The target is a gammaproteobacterial protein related to the methylated-DNA-protein-cysteine methyltransferases, a family known for DNA repair. The binder is a nanobody of 116 residues, numbered sequentially along the chain and not by an antibody scheme.

Target sequence: MMASQEFTEKTWAVVASVPPGRVMAYGQVAKMAGFAGYARQVGAVLKAMPEETTLPWHRIVNASGGLSFPVGSEAYTRQRERLEREGVIFSANKIPKSLFWQPLF

Starting nanobody: QVQLVESGGGLVQPGGRLRLSCAASGFTLSDFAIQWYRQSPGTERELVAAIYPSGDKTDYGDSVKGRFTISRDNAKTTVYLEMNSLKPEDTATYYCSAIRRGRVYWGRGTQVTVSS

Computed backbone of the complex, before any changes:
Amino acid sequence: MMASQEFTEKTWAVVASVPPGRVMAYGQVAKMAGFAGYARQVGAVLKAMPEETTLPWHRIVNASGGLSFPVGSEAYTRQRERLEREGVIFSANKIPKSLFWQPLF
Amino acid sequence: QVQLVESGGGLVQPGGRLRLSCAASGFTLSDFAIQWYRQSPGTERELVAAIYPSGDKTDYGDSVKGRFTISRDNAKTTVYLEMNSLKPEDTATYYCSAIRRGRVYWGRGTQVTVSS
């Protein structure tokens, strides 16, 4: 499907652009890919990536600043540790808005 | 060995032009989305232009739209950024990235300086 392929390509490109130490919300990724309102579909694209991906999917978070995994889960811990190694600071299990990155298109 | 190399940067006067290249070794770029972005010290990274494999569709940042053109050559081994009507605010390190099927590759950057 042409729209699905284009969406996937643009989603990858937006995600790849997020610098270390910054994060981006799923909905903003979708908006910057040209498909505002497609936040869940961004999540699906990231979930479908191969295990050996080098895309920084760990920098994509909820708009609230929370991660999509339950606090205390192994997946939550791994994502948080990757972000902390890049200089991301959590407050009450949320990433402050000051660390949200906006591409300047 | 897989490598992206940017070239074509330099010092140019306002109103001038430059052509940046993003060249691959070890693979062709035909199936890759390619992005150019730029960053100056003390500023946020800015996405400048992108070209996608599906239909060679392109996107441009508002600040460069109409002045910059991204293109892919016939062999798909190099992507270009033609920069026209350069302004001092275009001064930055310019980077390319190449993205395919969950893999991303980065160049080391090339400096563009537009003297005022």
């Amino acid at each position: 499907m042409m729209a699905s392929q284009e969406f996937t390509e643009k989603t990858w490109a937006v995600v790849a652009s997020v610098p270390p130490g910054r994060v981006m919300a799923y909905g903003q990724v979708a908006k910057m890919a040209g498909f505002a309102g497609y936040a869940r579909q961004v999540g699906a694209v990231l979930k479908a990536m191969p295990e050996e991906t080098t895309l920084p999917w760990h920098r994509i978070v909820n708009a609230s600043g929370g991660l999509s995994f339950p606090v205390g889960s192994e997946a939550y811990t791994r994502q948080r540790e990757r972000l902390e190694r890049e200089g991301v600071i959590f407050s009450a299990n949320k990433i402050p808005k000051s660390l949200f990155w906006q591409p300047l298109f | 060995q897989v490598q992206l190399v940017e070239s074509g940067g330099g010092l140019v006067q306002p109103g001038g032009r430059l052509r940046l290249s993003c060249a691959a070794s070890g693979f062709t770029l035909s199936d890759f989305a390619i992005q150019w972005y730029r960053q100056s010290p003390g500023t946020e990274r800015e996405l400048v232009a992108a070209i996608y494999p599906s239909g060679d569709k392109t996107d441009y940042g508002d600040s460069v739209k109409g002045r910059f053109t991204i293109s892919r050559d016939n062999a798909k081994t190099t992507v270009y950024l033609e920069m026209n009507s350069l302004k001092p605010e275009d001064t930055a390190t310019y980077y390319c990235s190449a993205i395919r099927r969950g893999r991303v590759y980065w160049g080391r950057g090339t400096q563009v300086t537009v003297s005022s």

The site runs along the target's first helix, from Gln5 to Ser17, and takes in the loop after it, a second loop from Met49 to Pro56, and the C-terminal tail. In the starting model, the binder's CDR2 faces Glu6, Glu9 and Lys10, its CDR3 lies against Trp12, Ala16 and the second loop, and its framework reaches Pro19, Arg22 and the tail. All structures and outcomes here come from computation, with nothing measured by experiment.

## Variant 1: Ala33→Val and Pro53→Arg

Computed against the starting design, Ala33→Val with Pro53→Arg is positive for binding. In CDR1, Ala33 makes no lasting contact, whereas valine reaches the target's Glu9. In CDR2, Pro53 simply rests against that glutamate. Arginine keeps the contact, adds a salt bridge and a backbone hydrogen bond, and extends to the target's Gln5.

Nonpolar packing and a countercharge both plausibly suit Glu9, but the edits arrive together and the credit cannot be divided. In the framework, the binder's Tyr37 takes over from Arg45 in bonding to the backbone of the target's Ser17. Both edits are kept, and this variant becomes the current lead.

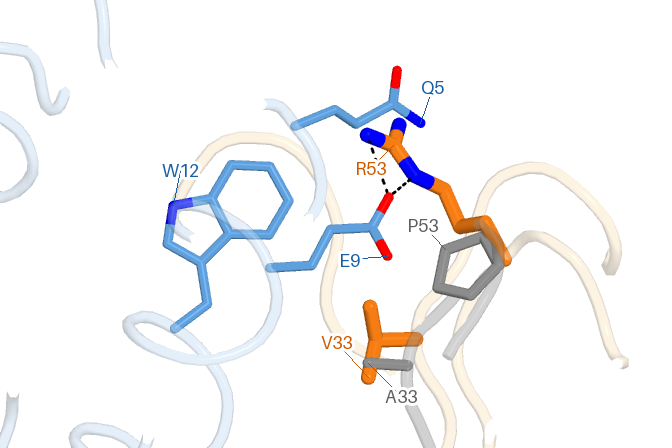
Pro53→Arg and Ala33→Val beside the target's Gln5, Glu9 and Trp12, with old side chains in gray, new ones in orange and target residues in blue. Dashes in these pictures mark polar contacts in a single prediction; the text follows the consensus of the predictions, so the two can differ.

## Variant 2: Tyr52→His and Val104→Ile

Together, Tyr52→His and Val104→Ile are predicted to make the nanobody bind far worse than the current lead. Tyr52, in CDR2, lies across the target's Glu9, Lys10 and Ala13, while the smaller histidine touches only Lys10. In CDR3, isoleucine keeps valine's backbone hydrogen bond to the target's Thr54 and its contact with Leu55, and adds packing against Ala16 and Thr54. The lost contacts make histidine the likelier culprit, though this pair cannot establish that. Neither edit is kept.

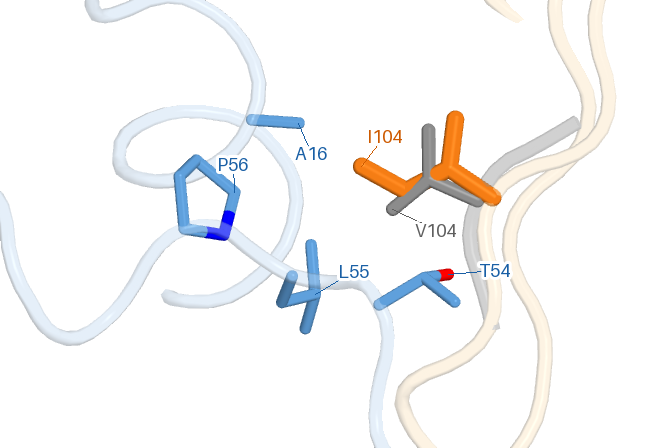
Val104→Ile with the target's Ala16, Thr54, Leu55 and Pro56.

## Variant 3: Tyr52→His

When Tyr52→His alone is set against the current lead, its predicted binding is far inferior. The model cannot place this variant reliably, so there are no new contacts to interpret. Histidine is evidently enough to cause a large drop, probably because its smaller, more polar ring cannot cover the helix from Glu9 to Ala13 as tyrosine does. That leaves the effect of isoleucine at binder position 104 unresolved. Tyr52 stays.

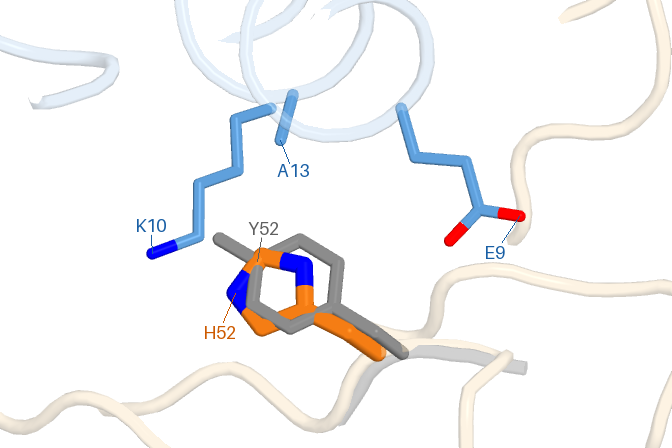
Tyr52→His with the target's Glu9, Lys10 and Ala13.

## Variant 4: Arg103→Asn

Modelled in complex with the target, the Arg103→Asn variant seems about as good a binder as the current lead. This CDR3 arginine only grazes the target's Glu52 and Thr54, and asparagine is similarly peripheral, near Thr53 and Thr54. Despite the nearby glutamate, the positive charge appears to contribute little. The edit is not carried forward.

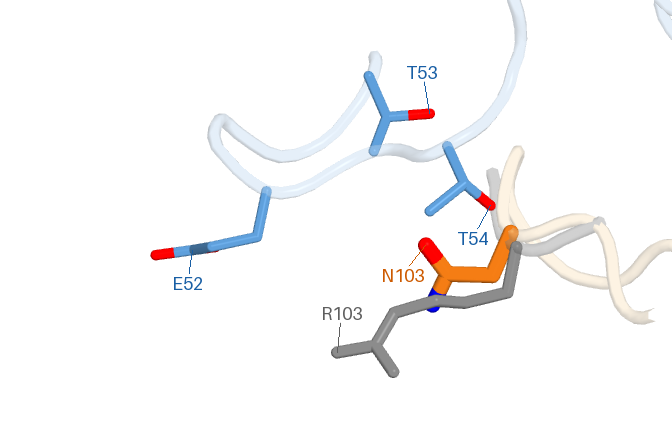
Arg103→Asn near the target's Glu52, Thr53 and Thr54.

## Variant 5: Val33→Thr

With Val33→Thr, the modelled complex weakens relative to the current lead. Threonine has nearly the shape of valine, with a hydroxyl replacing a methyl, yet it hardly reaches the target's Glu9. The binder's Arg53 also loses touch with the target's Gln5. I infer that position 33 does better with a nonpolar group, even beside an acidic residue, since the glutamate's methylenes offer a surface to lean on. Valine is retained.

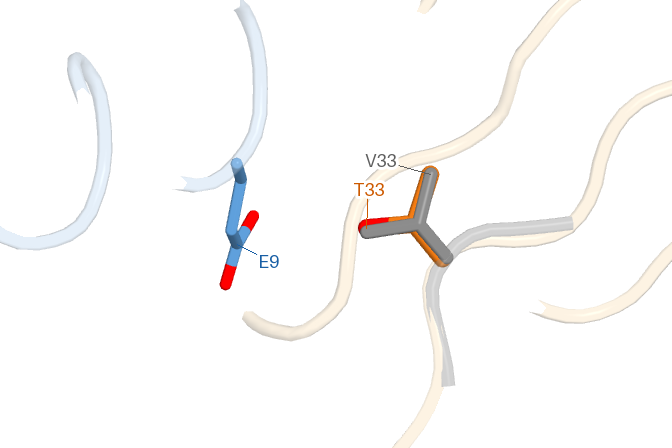
Val33→Thr beside the target's Glu9.

## Variant 6: Arg101→Pro

According to the prediction, the Arg101→Pro variant binds worse than the current lead. Arg101, in CDR3, only brushes the target's Trp12 and Pro50, whereas proline sits against Trp12, normally a favorable pairing of rings.

Elsewhere the binder gains some contacts, including hydrogen bonds from Ser54 to the target's Glu9. However, its Glu44 leaves the target's Pro19, and its Asp62 loses a backbone hydrogen bond to the target's Leu104. Proline restricts the backbone, and may change how CDR3 seats the whole nanobody. The edit is dropped.

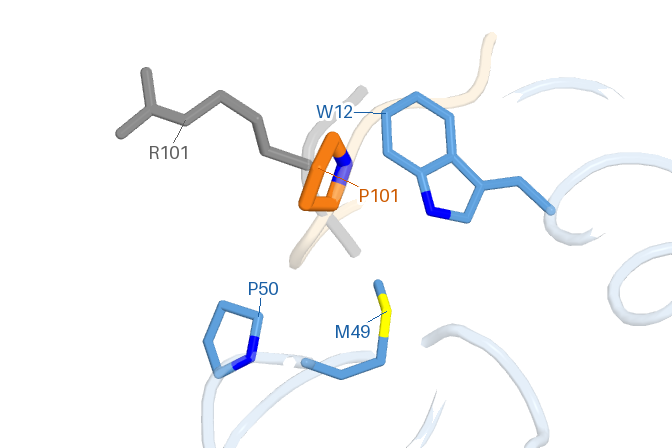
Arg101→Pro with the target's Trp12, Met49 and Pro50.

## Variant 7: Ile99→Val

Computed against the current lead, Ile99→Val is negative for binding. Isoleucine, in CDR3, rests on the target's Trp12, and valine touches both Trp12 and Ala16, so the local contacts do not explain the result. The losses lie farther off: the binder's Tyr37 no longer bonds to the target's Ser17, and its Glu44 and Tyr52 lose Pro19 and Ala13, respectively. Perhaps the shorter side chain lets the binder settle differently on the helix. Ile99 remains.

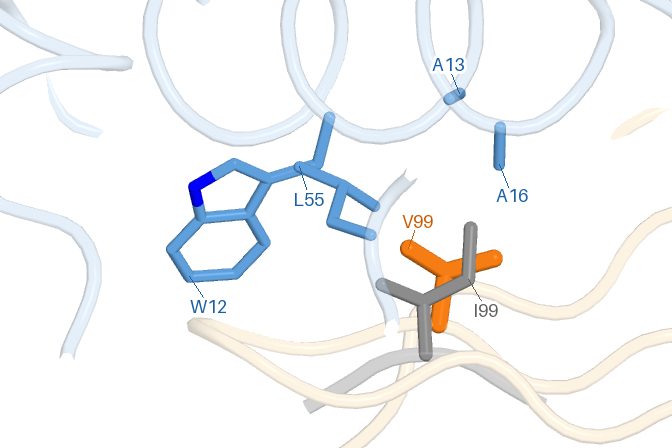
Ile99→Val among the target's Trp12, Ala13, Ala16 and Leu55.

## Variant 8: Gly102→Leu

Gly102→Leu is expected to make the nanobody bind far worse than the current lead. This CDR3 glycine uses its backbone to hydrogen-bond with the target's Thr53 and with the main chain of Thr54 and Leu55. Leucine adds packing against the target's Pro50 and Glu52 and still bonds to the threonines, but the link to Leu55 disappears. The binder's Asp62 also loses its bond to the target's tail.

Glycine probably allows a close approach, or a backbone conformation, that leucine cannot match, and the extra nonpolar contact does not compensate. Gly102 is kept.

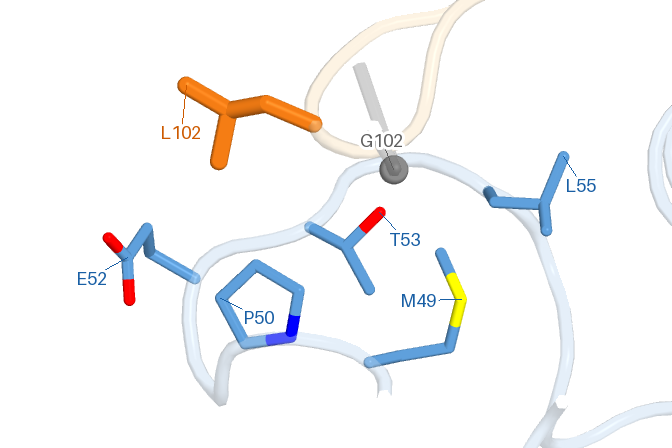
Gly102→Leu with the target's Met49, Pro50, Glu52, Thr53 and Leu55.

## Variant 9: Val104→Thr

Set against the current lead, the Val104→Thr variant is essentially indistinguishable in predicted binding. Threonine preserves both the backbone hydrogen bond to the target's Thr54 and the packing on Leu55, and adds a further hydrogen bond to Thr54. That gain may merely repay the cost of taking a hydroxyl out of water. The swap that hurt at binder position 33 is thus tolerated here, though it is not adopted.

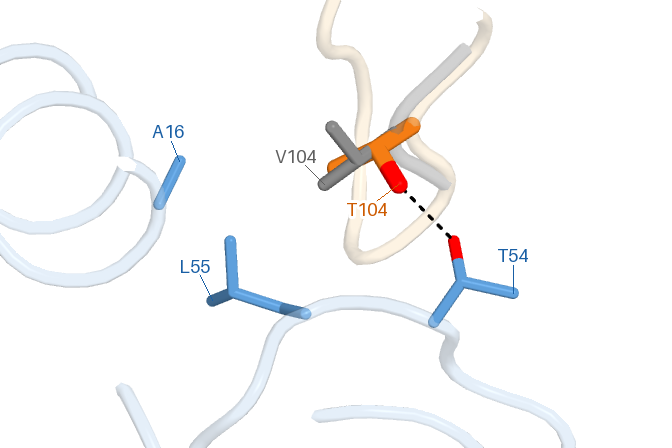
Val104→Thr with the target's Ala16, Thr54 and Leu55.

## Variant 10: Ile99→Glu

In the model, the Ile99→Glu variant appears a far weaker binder than the current lead. No trustworthy binding arrangement emerges, so the explanation rests on chemistry. Isoleucine lies against the target's Trp12, with Ala13, Ala16 and Leu55 nearby, and a carboxylate there would probably shed water without finding a countercharge. The edit is discarded.

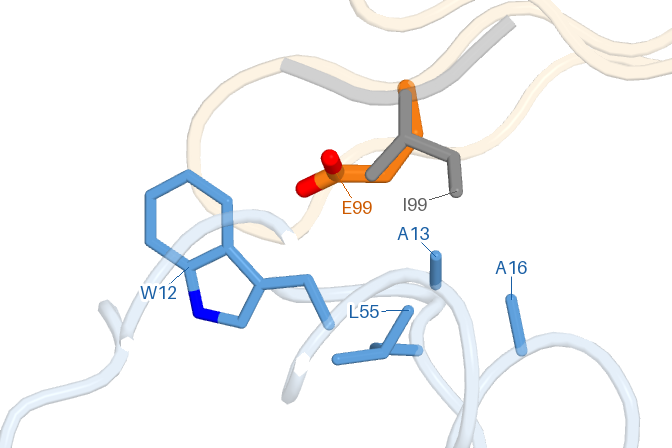
Ile99→Glu among the target's Trp12, Ala13, Ala16 and Leu55.

## Variant 11: Val104→Leu

Owing to Val104→Leu, the predicted complex strengthens relative to the current lead. The backbone hydrogen bond to the target's Thr54 persists, while the side chain's packing shifts from the target's Leu55 to Ala16. The binder's Asp62 also gains contact with the target's own Leu104, in the tail.

Leucine branches farther from the backbone than valine or threonine, which may let it fit better against the helix. Isoleucine reached Ala16 too, but was tried only alongside Tyr52→His, so it offers no fair comparison. This variant becomes the current lead.

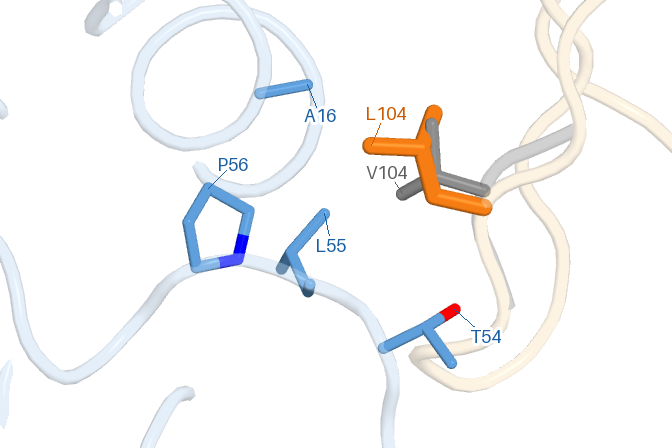
Val104→Leu with the target's Ala16, Thr54, Leu55 and Pro56.

## Variant 12: Arg101→Pro

The prediction has Arg101→Pro, now made in the leucine-bearing design, binding worse than the current lead. Proline again turns a glancing contact with the target's Trp12 into firm packing. But the neighboring Gly102 loses its main-chain bond to the target's Leu55, and the binder's Asp62 loses both its bond and its packing with the target's Leu104. This fits the idea that proline disturbs the lie of CDR3. Arginine stays.

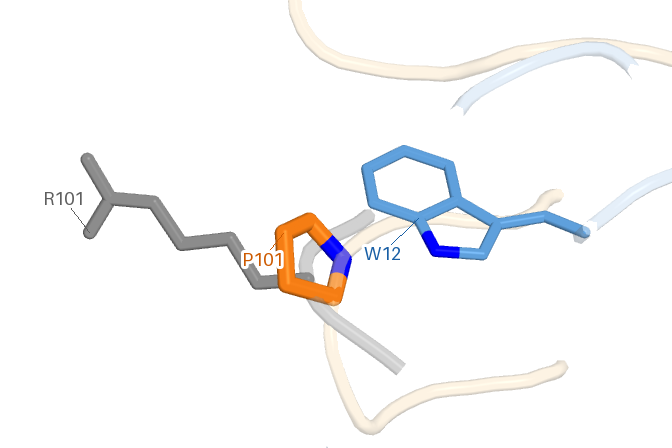
Arg101→Pro against the target's Trp12.

## Variant 13: Lys57→Thr and Arg101→Pro

Computed against the current lead, Lys57→Thr with Arg101→Pro is negative for binding. Lys57, in CDR2, forms a salt bridge with the target's Glu6, while the short, neutral threonine makes no lasting contact. Proline sits on the target's Trp12 as before, and the binder's Asp62 again loses its bond to the tail. Removing a salt bridge could well cost something, but proline is unfavorable by itself, so the lysine's share is unknown. Neither edit is kept.

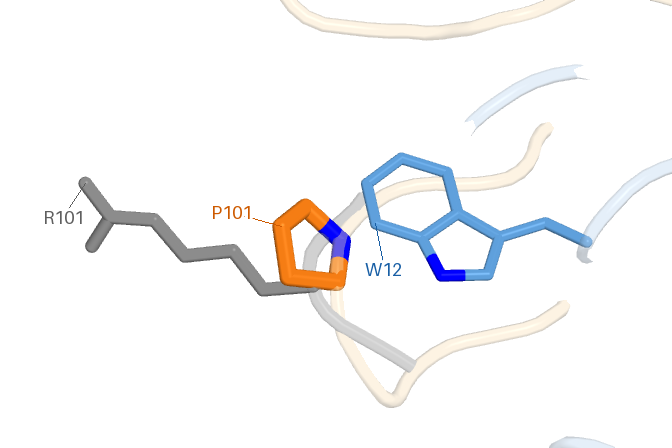
Arg101→Pro beside the target's Trp12.

## Variant 14: Ile99→Val and Arg103→Asn

The combination of Ile99→Val and Arg103→Asn is predicted to make the nanobody bind worse than the current lead. Valine now only skims the target's Trp12 and Leu55, and asparagine, like the arginine it replaces, stays at the margin by Thr54. The binder's Tyr37 loses its hydrogen bonds to the backbone of the target's Ala16 and Ser17, and its Glu44 leaves Pro19. Given the earlier single edits, valine is the probable cause. Both edits are set aside.

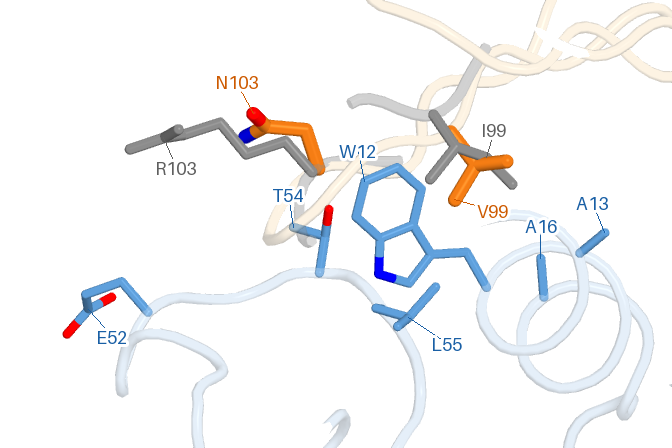
Ile99→Val and Arg103→Asn with the target's Trp12, Ala13, Ala16, Glu52, Thr54 and Leu55.

## Variant 15: Ile34→Met and Arg100→Asp

When Ile34→Met with Arg100→Asp is compared with the current lead, predicted binding is about the same. Position 34, in CDR1, makes no lasting contact with either side chain. Position 100, in CDR3, only grazes the target's Trp12, whichever charge it carries. Unless the edits cancel, both positions appear tolerant, in marked contrast to the acid tried next door at position 99. The current lead is unchanged.

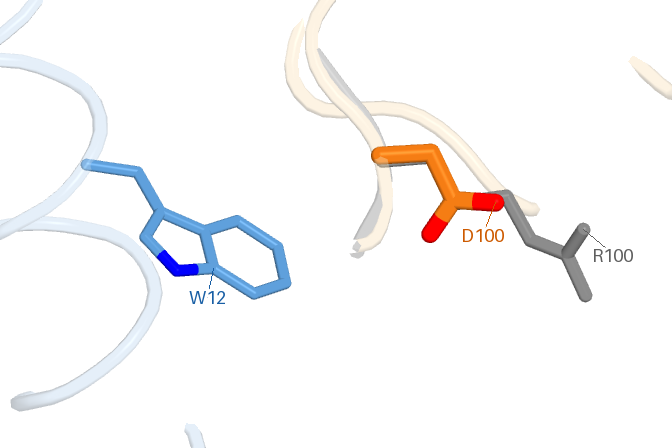
Arg100→Asp near the target's Trp12.

## Variant 16: Arg101→Pro and Arg103→Asn

Modelled with the target, the variant carrying Arg101→Pro and Arg103→Asn seems a weaker binder than the current lead. Proline lies on the target's Trp12 and gains a backbone hydrogen bond to Thr53, while asparagine remains peripheral. The binder's Tyr37, Glu44 and Asp62 lose interactions with the target's Ala16, Pro19 and Leu104, respectively. The Asp62 bond is missing in every proline-101 variant, which suggests a recurring shift in the pose. Neither edit is adopted.

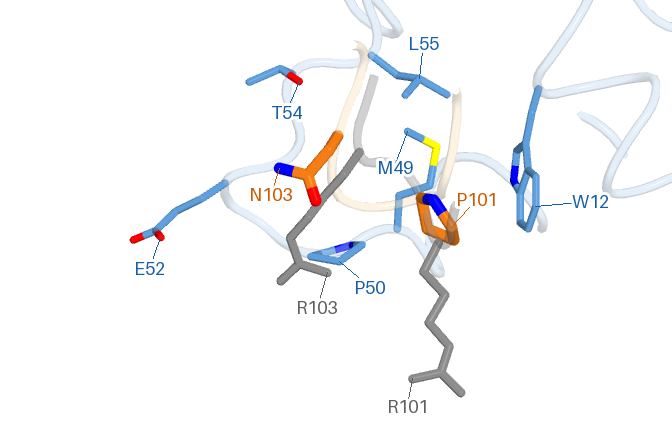
Arg101→Pro and Arg103→Asn with the target's Trp12, Met49, Pro50, Glu52, Thr54 and Leu55.

## The final design and what the target wants

The best design overall is variant 11, carrying Ala33→Val, Pro53→Arg and Val104→Leu. It is predicted to bind far better than the starting nanobody, with moderate confidence in the modelled interface.

Final sequence: QVQLVESGGGLVQPGGRLRLSCAASGFTLSDFVIQWYRQSPGTERELVAAIYRSGDKTDYGDSVKGRFTISRDNAKTTVYLEMNSLKPEDTATYYCSAIRRGRLYWGRGTQVTVSS

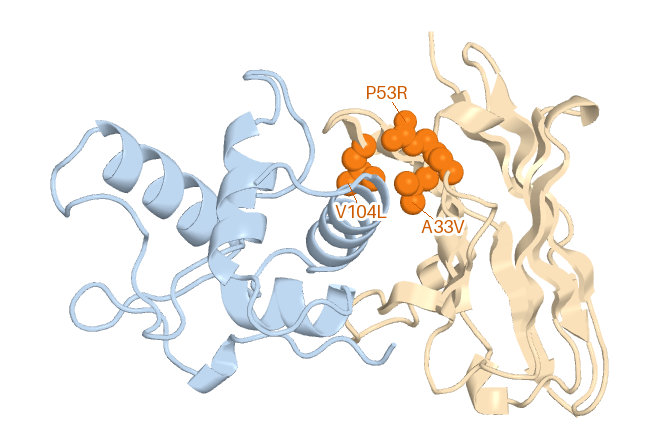
The final complex, with the target in pale blue, the binder in pale orange and side chains that differ from the start as orange spheres.

Along the charged start of the target's helix, the predictions favor a binder with a nonpolar valine at 33 and a large aromatic tyrosine at 52. These sit among complementary charges, with the binder's Arg53, Lys57 and Asp59 pairing with the target's Glu9, Glu6 and Lys10, respectively, although no variant isolates those salt bridges.

In CDR3, the predictions favor isoleucine at 99 against the target's Trp12, glycine at 102 for backbone bonding to Thr53 through Leu55, and leucine at 104 against Ala16. The binder's Gln35, Tyr37, Glu44, Leu47 and Asp62 complete the interface, from the helix to the tail. They were never edited, but weaker variants often lose contacts made by Tyr37, Glu44 or Asp62.

Binder positions 34, 100 and 103 appear to have some latitude. The predictions argue against threonine at 33, histidine at 52, a shorter or acidic residue at 99, proline at 101 and bulk at 102, even where such an edit adds a local contact.